Biochemist: The target is a bacterial HMA domain-containing protein: MSIKIKVNGMSCGHCKDRVEKGLAQLSGVKAVRVDLKAGTAEVEGDVTDDTLRTAIDDLGYTYGGHV

The starting nanobody, numbered sequentially along its chain, is: QVQLVESGGGLVQAGGSLRLSCAASGRTSGVRRMGWFRQAQGKEREFVATIGWRSGITYYTNSVKGRFTISRDDATNTVYLQMNSLKPEDTAIYYCAARVPSGSVSYDSESDYAYWGQGTQVTVSS

Structure prediction before any mutation:
């Protein structure tokens, strides 16, 4: 299962790596692909919306919901 | 309004292990992230490890990956740094730091941490 979420605030050169490596640590996540231009993260795996929101907030970004 | 107290530092031989603790007290409900920095004599303070308070997401500087593990105990508002396979170059004062909600997205810059402990010395002899 795969979902795409909007992540606001990814303005730095290291943001892609930070979000990808961070979200990949969550239980049930198989893969993460960040698109900096679109401001999105595509998350493959069995993970809840609330888990993704919490993780994005902890990283210092703003969760923008499903795309 | 957050107080941080480090403990667990000391003298250890190369290859040995130490576990640092950082107890947080005060208005801790707003803490979003806690981490460890270290400063060797004559050098700038550098990032070591950080943990997201609710998410549990961790990051490490490259030189400690595989050797150090950061963890948190929710019940006691305490962060630990388990340091294994210690090397002489790990010798430093280790500082605990805490971040509250902010607009910053950095986790490895000391400017993003508002509260700091006084530090605990770790000395690794060869």
């Amino acid at each position: 299962m795969s979902i795409k979420i909007k992540v606001n605030g990814m303005s730095c050169g290291h943001c892609k790596d930070r979000v990808e490596k961070g979200l990949a640590q969550l239980s049930g996540v198989k893969a993460v692909r960040v698109d900096l231009k679109a401001g999105t993260a595509e998350v493959e795996g069995d993970v809840t919306d609330d888990t993704l929101r919490t993780a994005i907030d902890d990283l210092g970004y703003t969760y923008g919901g499903h795309v | 309004q957050v107080q941080l107290v480090e403990s667990g530092g000391g003298l250890v031989q190369a290859g040995g292990s130490l576990r640092l603790s950082c107890a947080a007290s005060g208005r801790t409900s707003g803490v979003r992230r806690m981490g460890w920095f270290r400063q060797a004599q004559g050098k700038e303070r550098e990032f070591v490890a950080t943990i997201g308070w609710r998410s549990g997401i961790t990051y490490y500087t490259n030189s400690v990956k595989g050797r150090f593990t950061i963890s948190r105990d929710d019940a006691t508002n305490t962060v630990y740094l388990q340091m294994n396979s210690l090397k002489p170059e790990d010798t430093a004062i280790y500082y605990c730091a805490a971040r509250v909600p902010s607009g910053s997205v950095s986790y490895d810059s000391e400017s993003d941490y508002a509260y700091w402990g006084q530090g605990t010395q770790v000395t690794v002899s060869s």

All structures and substitution effects here come from computer predictions, not measurements.

The first variant makes G52S and I57R in CDR2. G52 grazes target D58, while I57 rests against target G22, L26 and A55. What happens?

Structural biologist: The pair is expected to hurt badly, and no reliable pose emerges. A long, charged arginine probably suits that nonpolar patch poorly, though the serine may contribute.

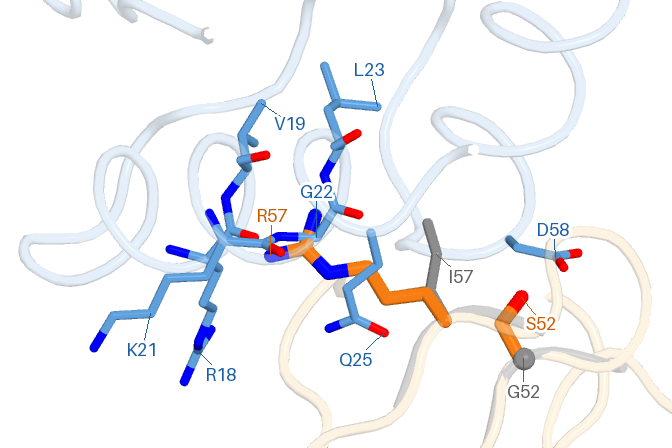
I57R and G52S overlaid on the earlier pose near target G22, L23 and D58, with old side chains gray, new ones orange and target residues blue. In every panel, a dashed line is a polar contact in that particular model; the text follows the consensus of the predictions, so the two can differ.

Biochemist: What about I57T at that same patch, with Y107F in CDR3, where the tyrosine leans on target R18?

Structural biologist: Again a large loss is expected, with no dependable placement. Threonine is smaller and more polar than isoleucine and may cover the patch poorly, but I can't separate that from losing the tyrosine hydroxyl.

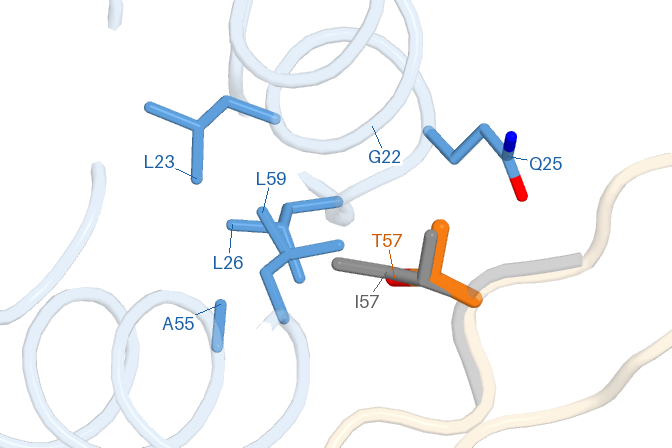
I57T overlaid on the earlier pose, beside target G22, L26, A55 and L59.

Biochemist: Next come R54H, V105I and Y107D. R54 touches target T54 and holds target D58 by a salt bridge and a backbone hydrogen bond. V105 meets target Y61, and Y107 target R18.

Structural biologist: These are expected to help, and the variant becomes the reference. H54 keeps the backbone bond and lies against D58, I105 reaches target C12, and D107 only brushes R18. Binder S106 gains a backbone bond to R18, so CDR3 may sit better, though no single substitution can take the credit.

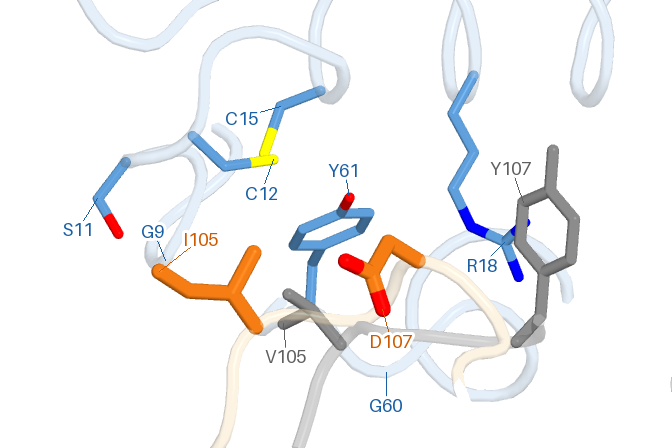
V105I and Y107D near target C12, R18 and Y61.

Biochemist: Now W53Y, Y59Q and I105F? W53 skims target D58, and I105 touches target C12. Y59 hydrogen-bonds to target R18's backbone and covers R18, G22 and L59.

Structural biologist: They are expected to hurt greatly. Y53 still skims D58, F105 meets target G9, and Q59 hardly reaches the tyrosine's partners. Binder S106 also loses bonds. Glutamine probably cannot replace a broad ring lying across the helix.

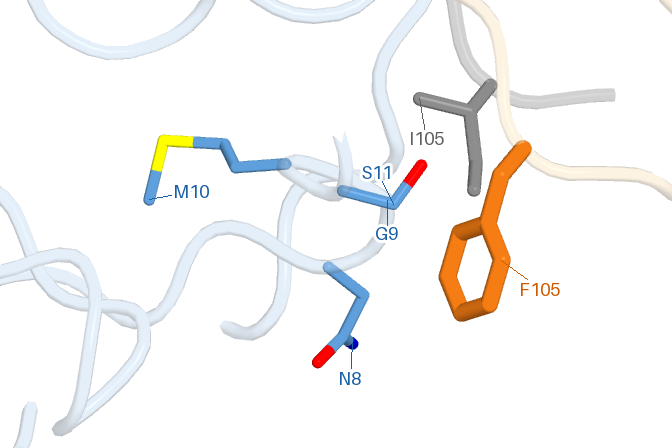
I105F near target N8, G9 and M10, with the old binder overlaid on the new pose.

Biochemist: How about S55N with I57H? S55 nestles against target A55 and D58, bonding to D58 through backbone and side chain. I57 occupies its nonpolar patch.

Structural biologist: Expect them to hurt severely; the binder finds no convincing position. Asparagine may crowd the serine's tight site, while histidine brings polarity to a greasy surface.

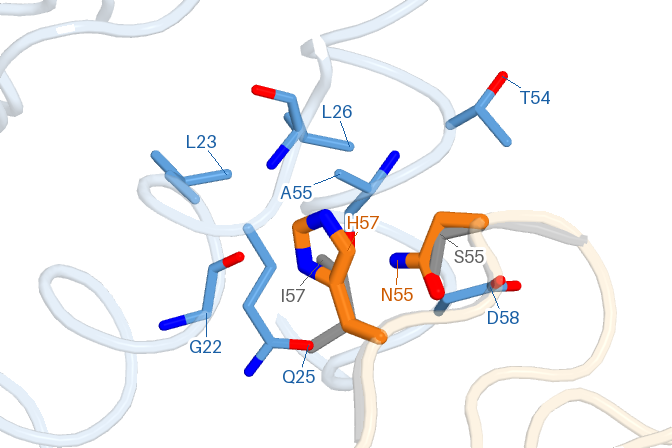
S55N and I57H overlaid on the earlier pose, near target L26, A55 and D58.

Biochemist: Take I105H and D108Q. I105 contacts target C12, and D108 forms a salt bridge with target R18.

Structural biologist: That is expected to hurt. H105 bonds to the backbones of target G9 and G60, but Q108 has no steady partner and binder S106 loses bonds. Although binder D107 now pairs with R18, the new contacts apparently don't repay the losses.

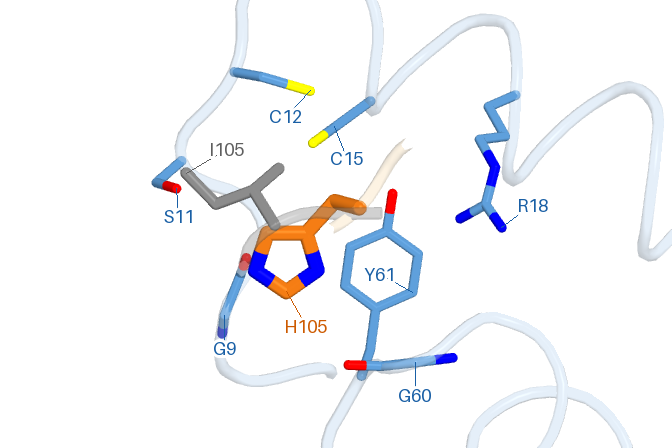
I105H among target G9, C12, G60 and Y61.

Biochemist: And G52F with D107Y? The old residues lightly touch target D58 and R18, respectively.

Structural biologist: Little change is expected, so the reference stays. F52 lies against target D58 and L59, and Y107 against R18, but binder I57 loses target A55 and binder Y59 loses target G22. Gains and losses may cancel.

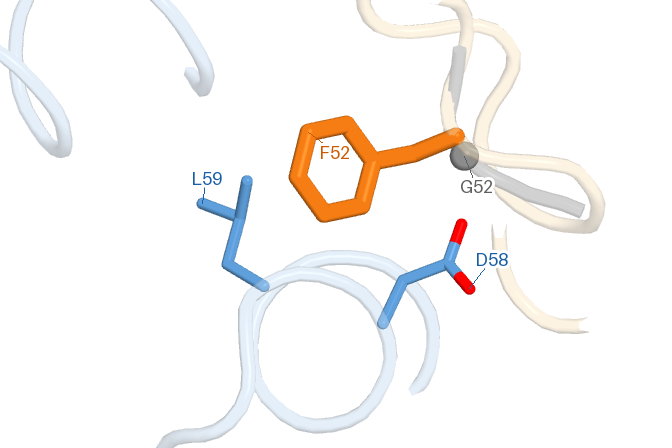
G52F beside target D58 and L59.

Biochemist: Consider G52P, S55E and T58S. G52 and S55 border target D58, while T58 bonds to target Q25 through backbone and side chain.

Structural biologist: The set is expected to hurt heavily, leaving no trustworthy pose. Glutamate would put negative charge beside D58, and proline could distort CDR2; either might be enough.

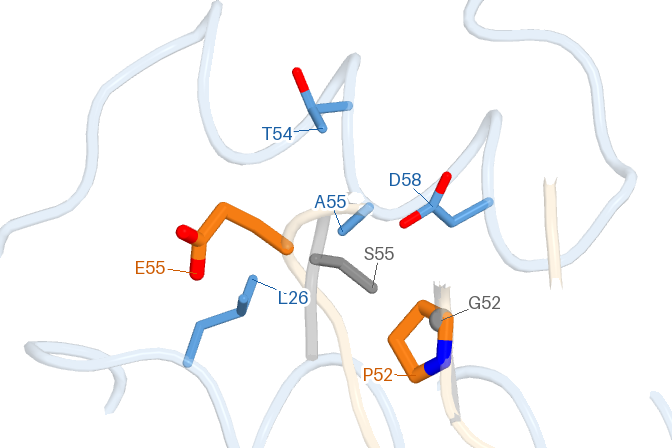
S55E and G52P overlaid on the earlier pose, near target T54, A55 and D58.

Biochemist: What of H54R and T58N? H54 lies against target D58 with a backbone bond, and T58 holds target Q25.

Structural biologist: They are expected to make no real difference, and neither is kept. R54 forms salt bridges with target D57 and D58, while N58 keeps only the backbone bond to Q25. Extra charge pairs may earn little where water competes for them.

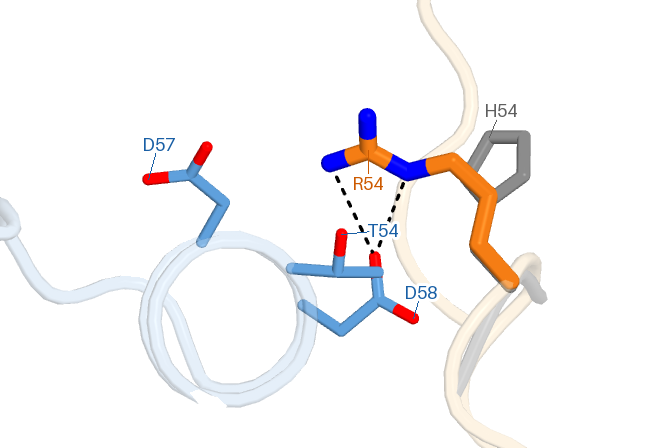
H54R near target T54, D57 and D58.

Biochemist: Then T58I with S106G? T58 has its bonds to target Q25, and S106 hydrogen-bonds to target R18, Y61 and the backbone of L59.

Structural biologist: This pair is expected to help, giving a new reference. I58 retains the backbone bond, G106 only grazes target C12, R18 and Y61, and binder I57 gains target L59. The lost bonds make this hard to explain; perhaps glycine lets the loops settle better.

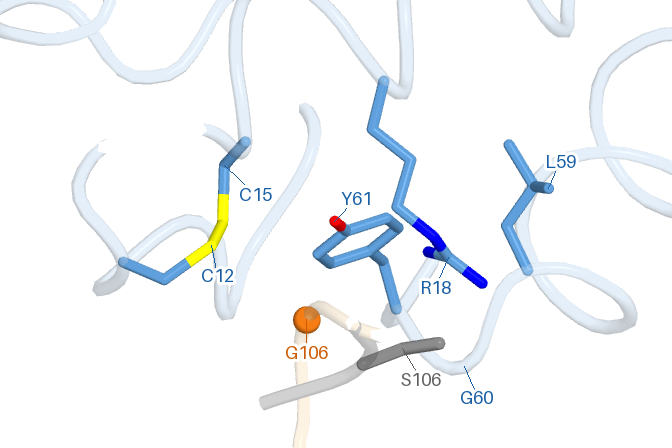
S106G near target C12, R18, L59 and Y61.

Biochemist: Suppose we make H54R, G106S and D107Y. H54 bonds to target D58, G106 has those light contacts, and D107 now bonds to target H14.

Structural biologist: Together these reversions are expected to hurt a lot. R54 touches target T54 but loses the D58 bonds, S106 merely brushes target R18, and Y107 trades H14 for R18. R54 and Y107 each appeared in a neutral variant, so their context seems to matter.

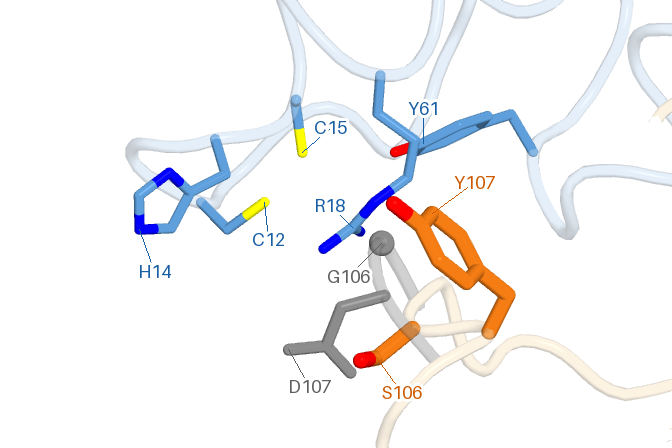
D107Y and G106S near target H14, R18 and Y61.

Biochemist: Next are G52D, I57V and I58Y. G52 skims target D58, I57 covers target G22, L26, A55 and L59, and I58's backbone bonds to target Q25.

Structural biologist: They are expected to hurt sharply, and the docking becomes uncertain. Aspartate may repel D58, and valine may underfill the nonpolar patch.

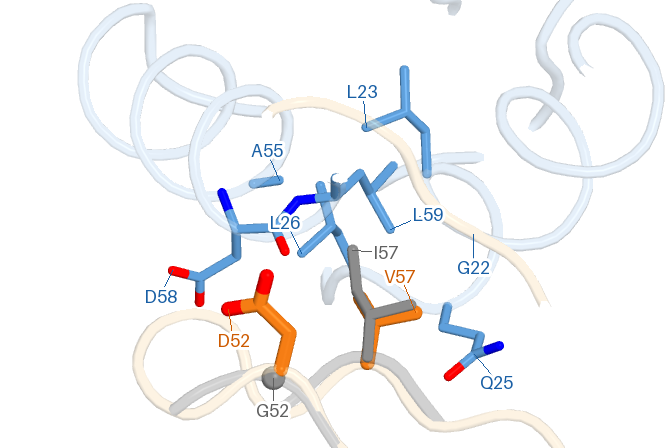
I57V and G52D overlaid on the earlier pose, near target L26, A55, D58 and L59.

Biochemist: What about R32N in CDR1, with S55F and G106Y? R32 leans on target D58, S55 bonds to it, and G106 sits lightly by target Y61.

Structural biologist: A steep loss is expected, with no credible pose. Two tiny residues become aromatic, so crowding is plausible, and position 55 loses its hydroxyl.

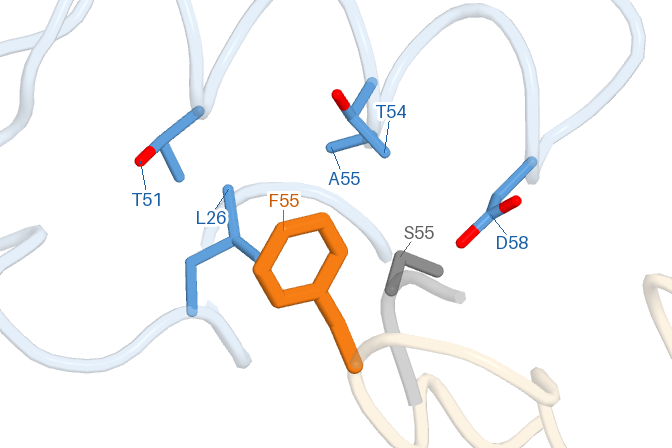
S55F near target T54, A55 and D58.

Biochemist: And R33M, S55L and G106V? R33 touches target D58 but lies near the like-charged target R18. S55 and G106 start as before.

Structural biologist: These are expected to hurt substantially. M33 contacts target D58 and L59, and V106 meets target R18, G60 and Y61. L55 lacks the side-chain bond to D58, while binder I57 loses target L26 and binder Y59 loses target G22. The added bulk probably displaces CDR2.

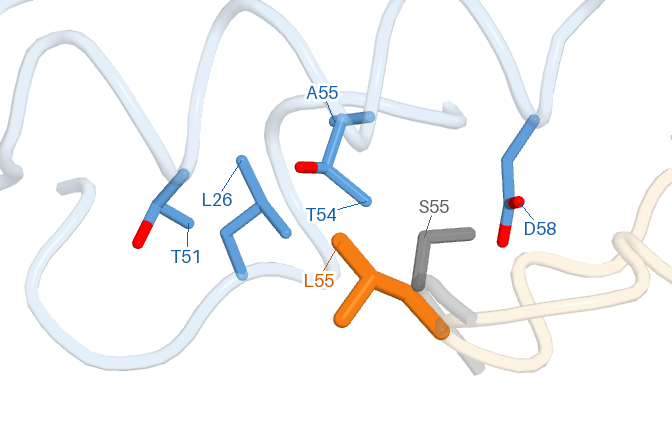
S55L near target L26, T54, A55 and D58.

Biochemist: Now R33M with H54N, where R33 is again near target R18 and D58, and H54 hydrogen-bonds to D58?

Structural biologist: That is expected to help greatly, and it becomes the reference. M33 rests on target D58 and L59, and N54 keeps the bonds while fitting against D58. Replacing a repulsive charge with nonpolar contact is a plausible reason, though asparagine may share the credit. It suggests the previous variant suffered from S55L or G106V.

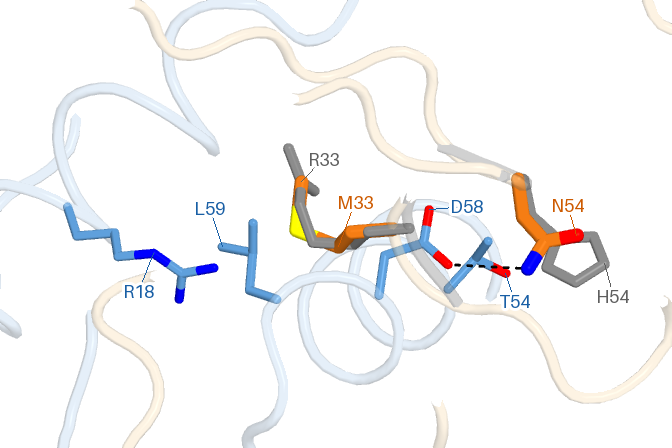
R33M and H54N near target R18, D58 and L59.

Biochemist: How do M33L, S55A and R99Q fare? M33 and S55 have the contacts we've described, and R99 in CDR3 sits near target R18's positive charge.

Structural biologist: They are expected to hurt considerably, and the pose shifts. L33 scarcely reaches target D58 and L59, and Q99 just grazes target G60. Binder A55 keeps only its backbone bond, and binder N54 loses its side-chain hold on D58. Removing the hydroxyl may loosen that whole network.

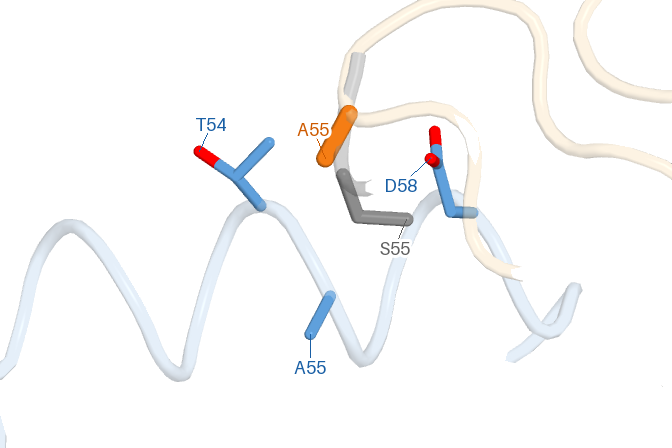
S55A beside target T54, A55 and D58.

Biochemist: What about N54D and I58T? N54 bonds to and rests against target D58, and I58's backbone holds target Q25.

Structural biologist: These are expected to hurt. T58 regains a side-chain bond to Q25, but D54 sets its negative charge beside D58, and binder M33 loses target L59. Repulsion is the likely cause.

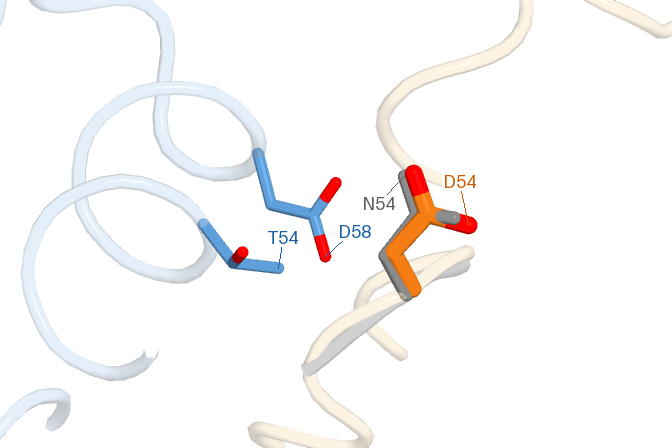
N54D beside target T54 and D58.

Biochemist: And R32W with D108Y, replacing a contact with target D58 and the salt bridge to target R18?

Structural biologist: A large loss is expected. W32 lies against target D58 and G60, and Y108 touches and hydrogen-bonds to R18, while binder I57 loses target L59. As with D108Q, a neutral residue may be a poor replacement for the charge pair.

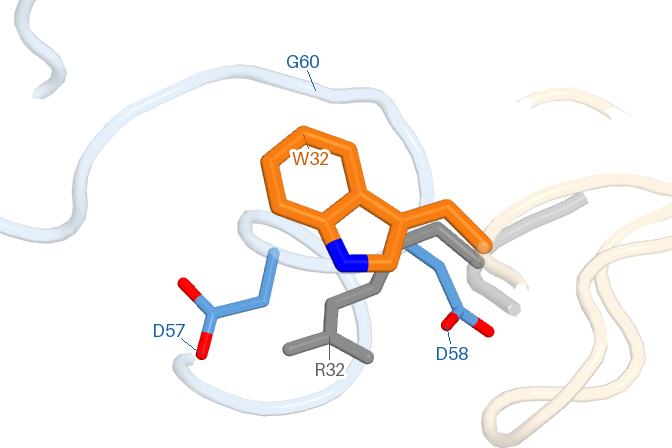
R32W near target D57, D58 and G60.

Biochemist: Take R32N and I58H, where R32 touches target D58 and I58's backbone bonds to target Q25.

Structural biologist: They are expected to hurt. N32 still touches D58, and H58 adds contact with Q25, but binder M33 and I57 both lose target L59. That nonpolar contact may be worth more, or arginine's charge may suit the acidic surroundings.

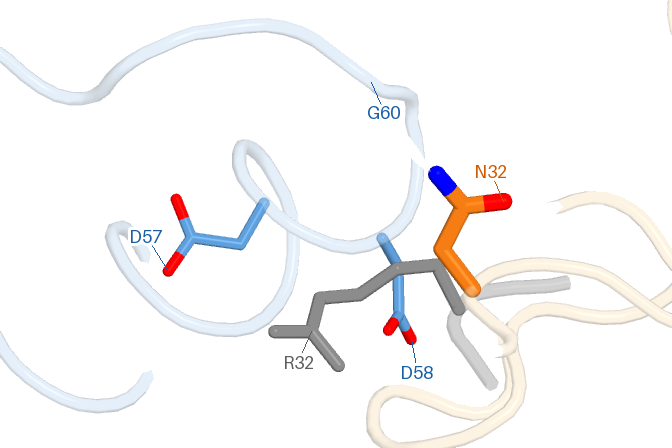
R32N near target D57, D58 and G60.

Biochemist: Which design comes out best?

Structural biologist: The reference carrying R33M, R54N, T58I, V105I, S106G and Y107D. Its interface is confidently modelled, and it is predicted to bind far better than the start: QVQLVESGGGLVQAGGSLRLSCAASGRTSGVRMMGWFRQAQGKEREFVATIGWNSGIIYYTNSVKGRFTISRDDATNTVYLQMNSLKPEDTAIYYCAARVPSGSIGDDSESDYAYWGQGTQVTVSS

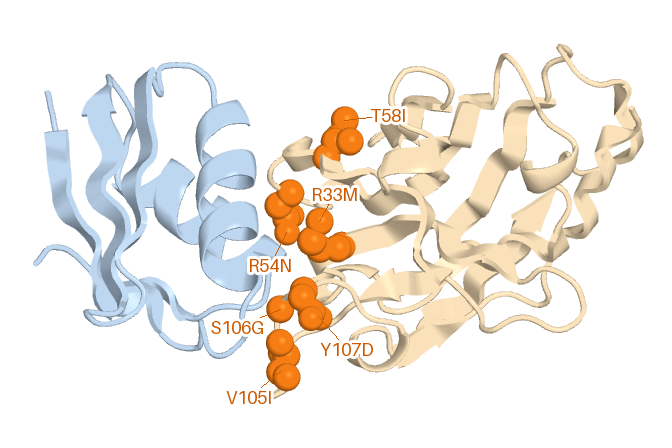
The final complex, with the target pale blue, the binder pale orange and side chains that differ from the start as orange spheres.

Biochemist: So what does this target want from a binder?

Structural biologist: The predictions favor a CDR2 that grips target D58 through backbone bonds, a neutral polar N54 and a small, hydroxyl-bearing S55. They favor nonpolar cover of target L59 and its surroundings by binder M33, I57 and Y59, with arginine kept at 32. Position 58 needs mainly its backbone bond to target Q25. In CDR3, they favor glycine at 106 and an acidic residue at 108 facing target R18.

They disfavor negative charge beside target D58, bulk at binder 55 or 106, and probably positive charge at 33. Every variant replacing I57 or S55 is predicted to be far worse, although substitutions always came in groups, so these individual preferences remain inferences.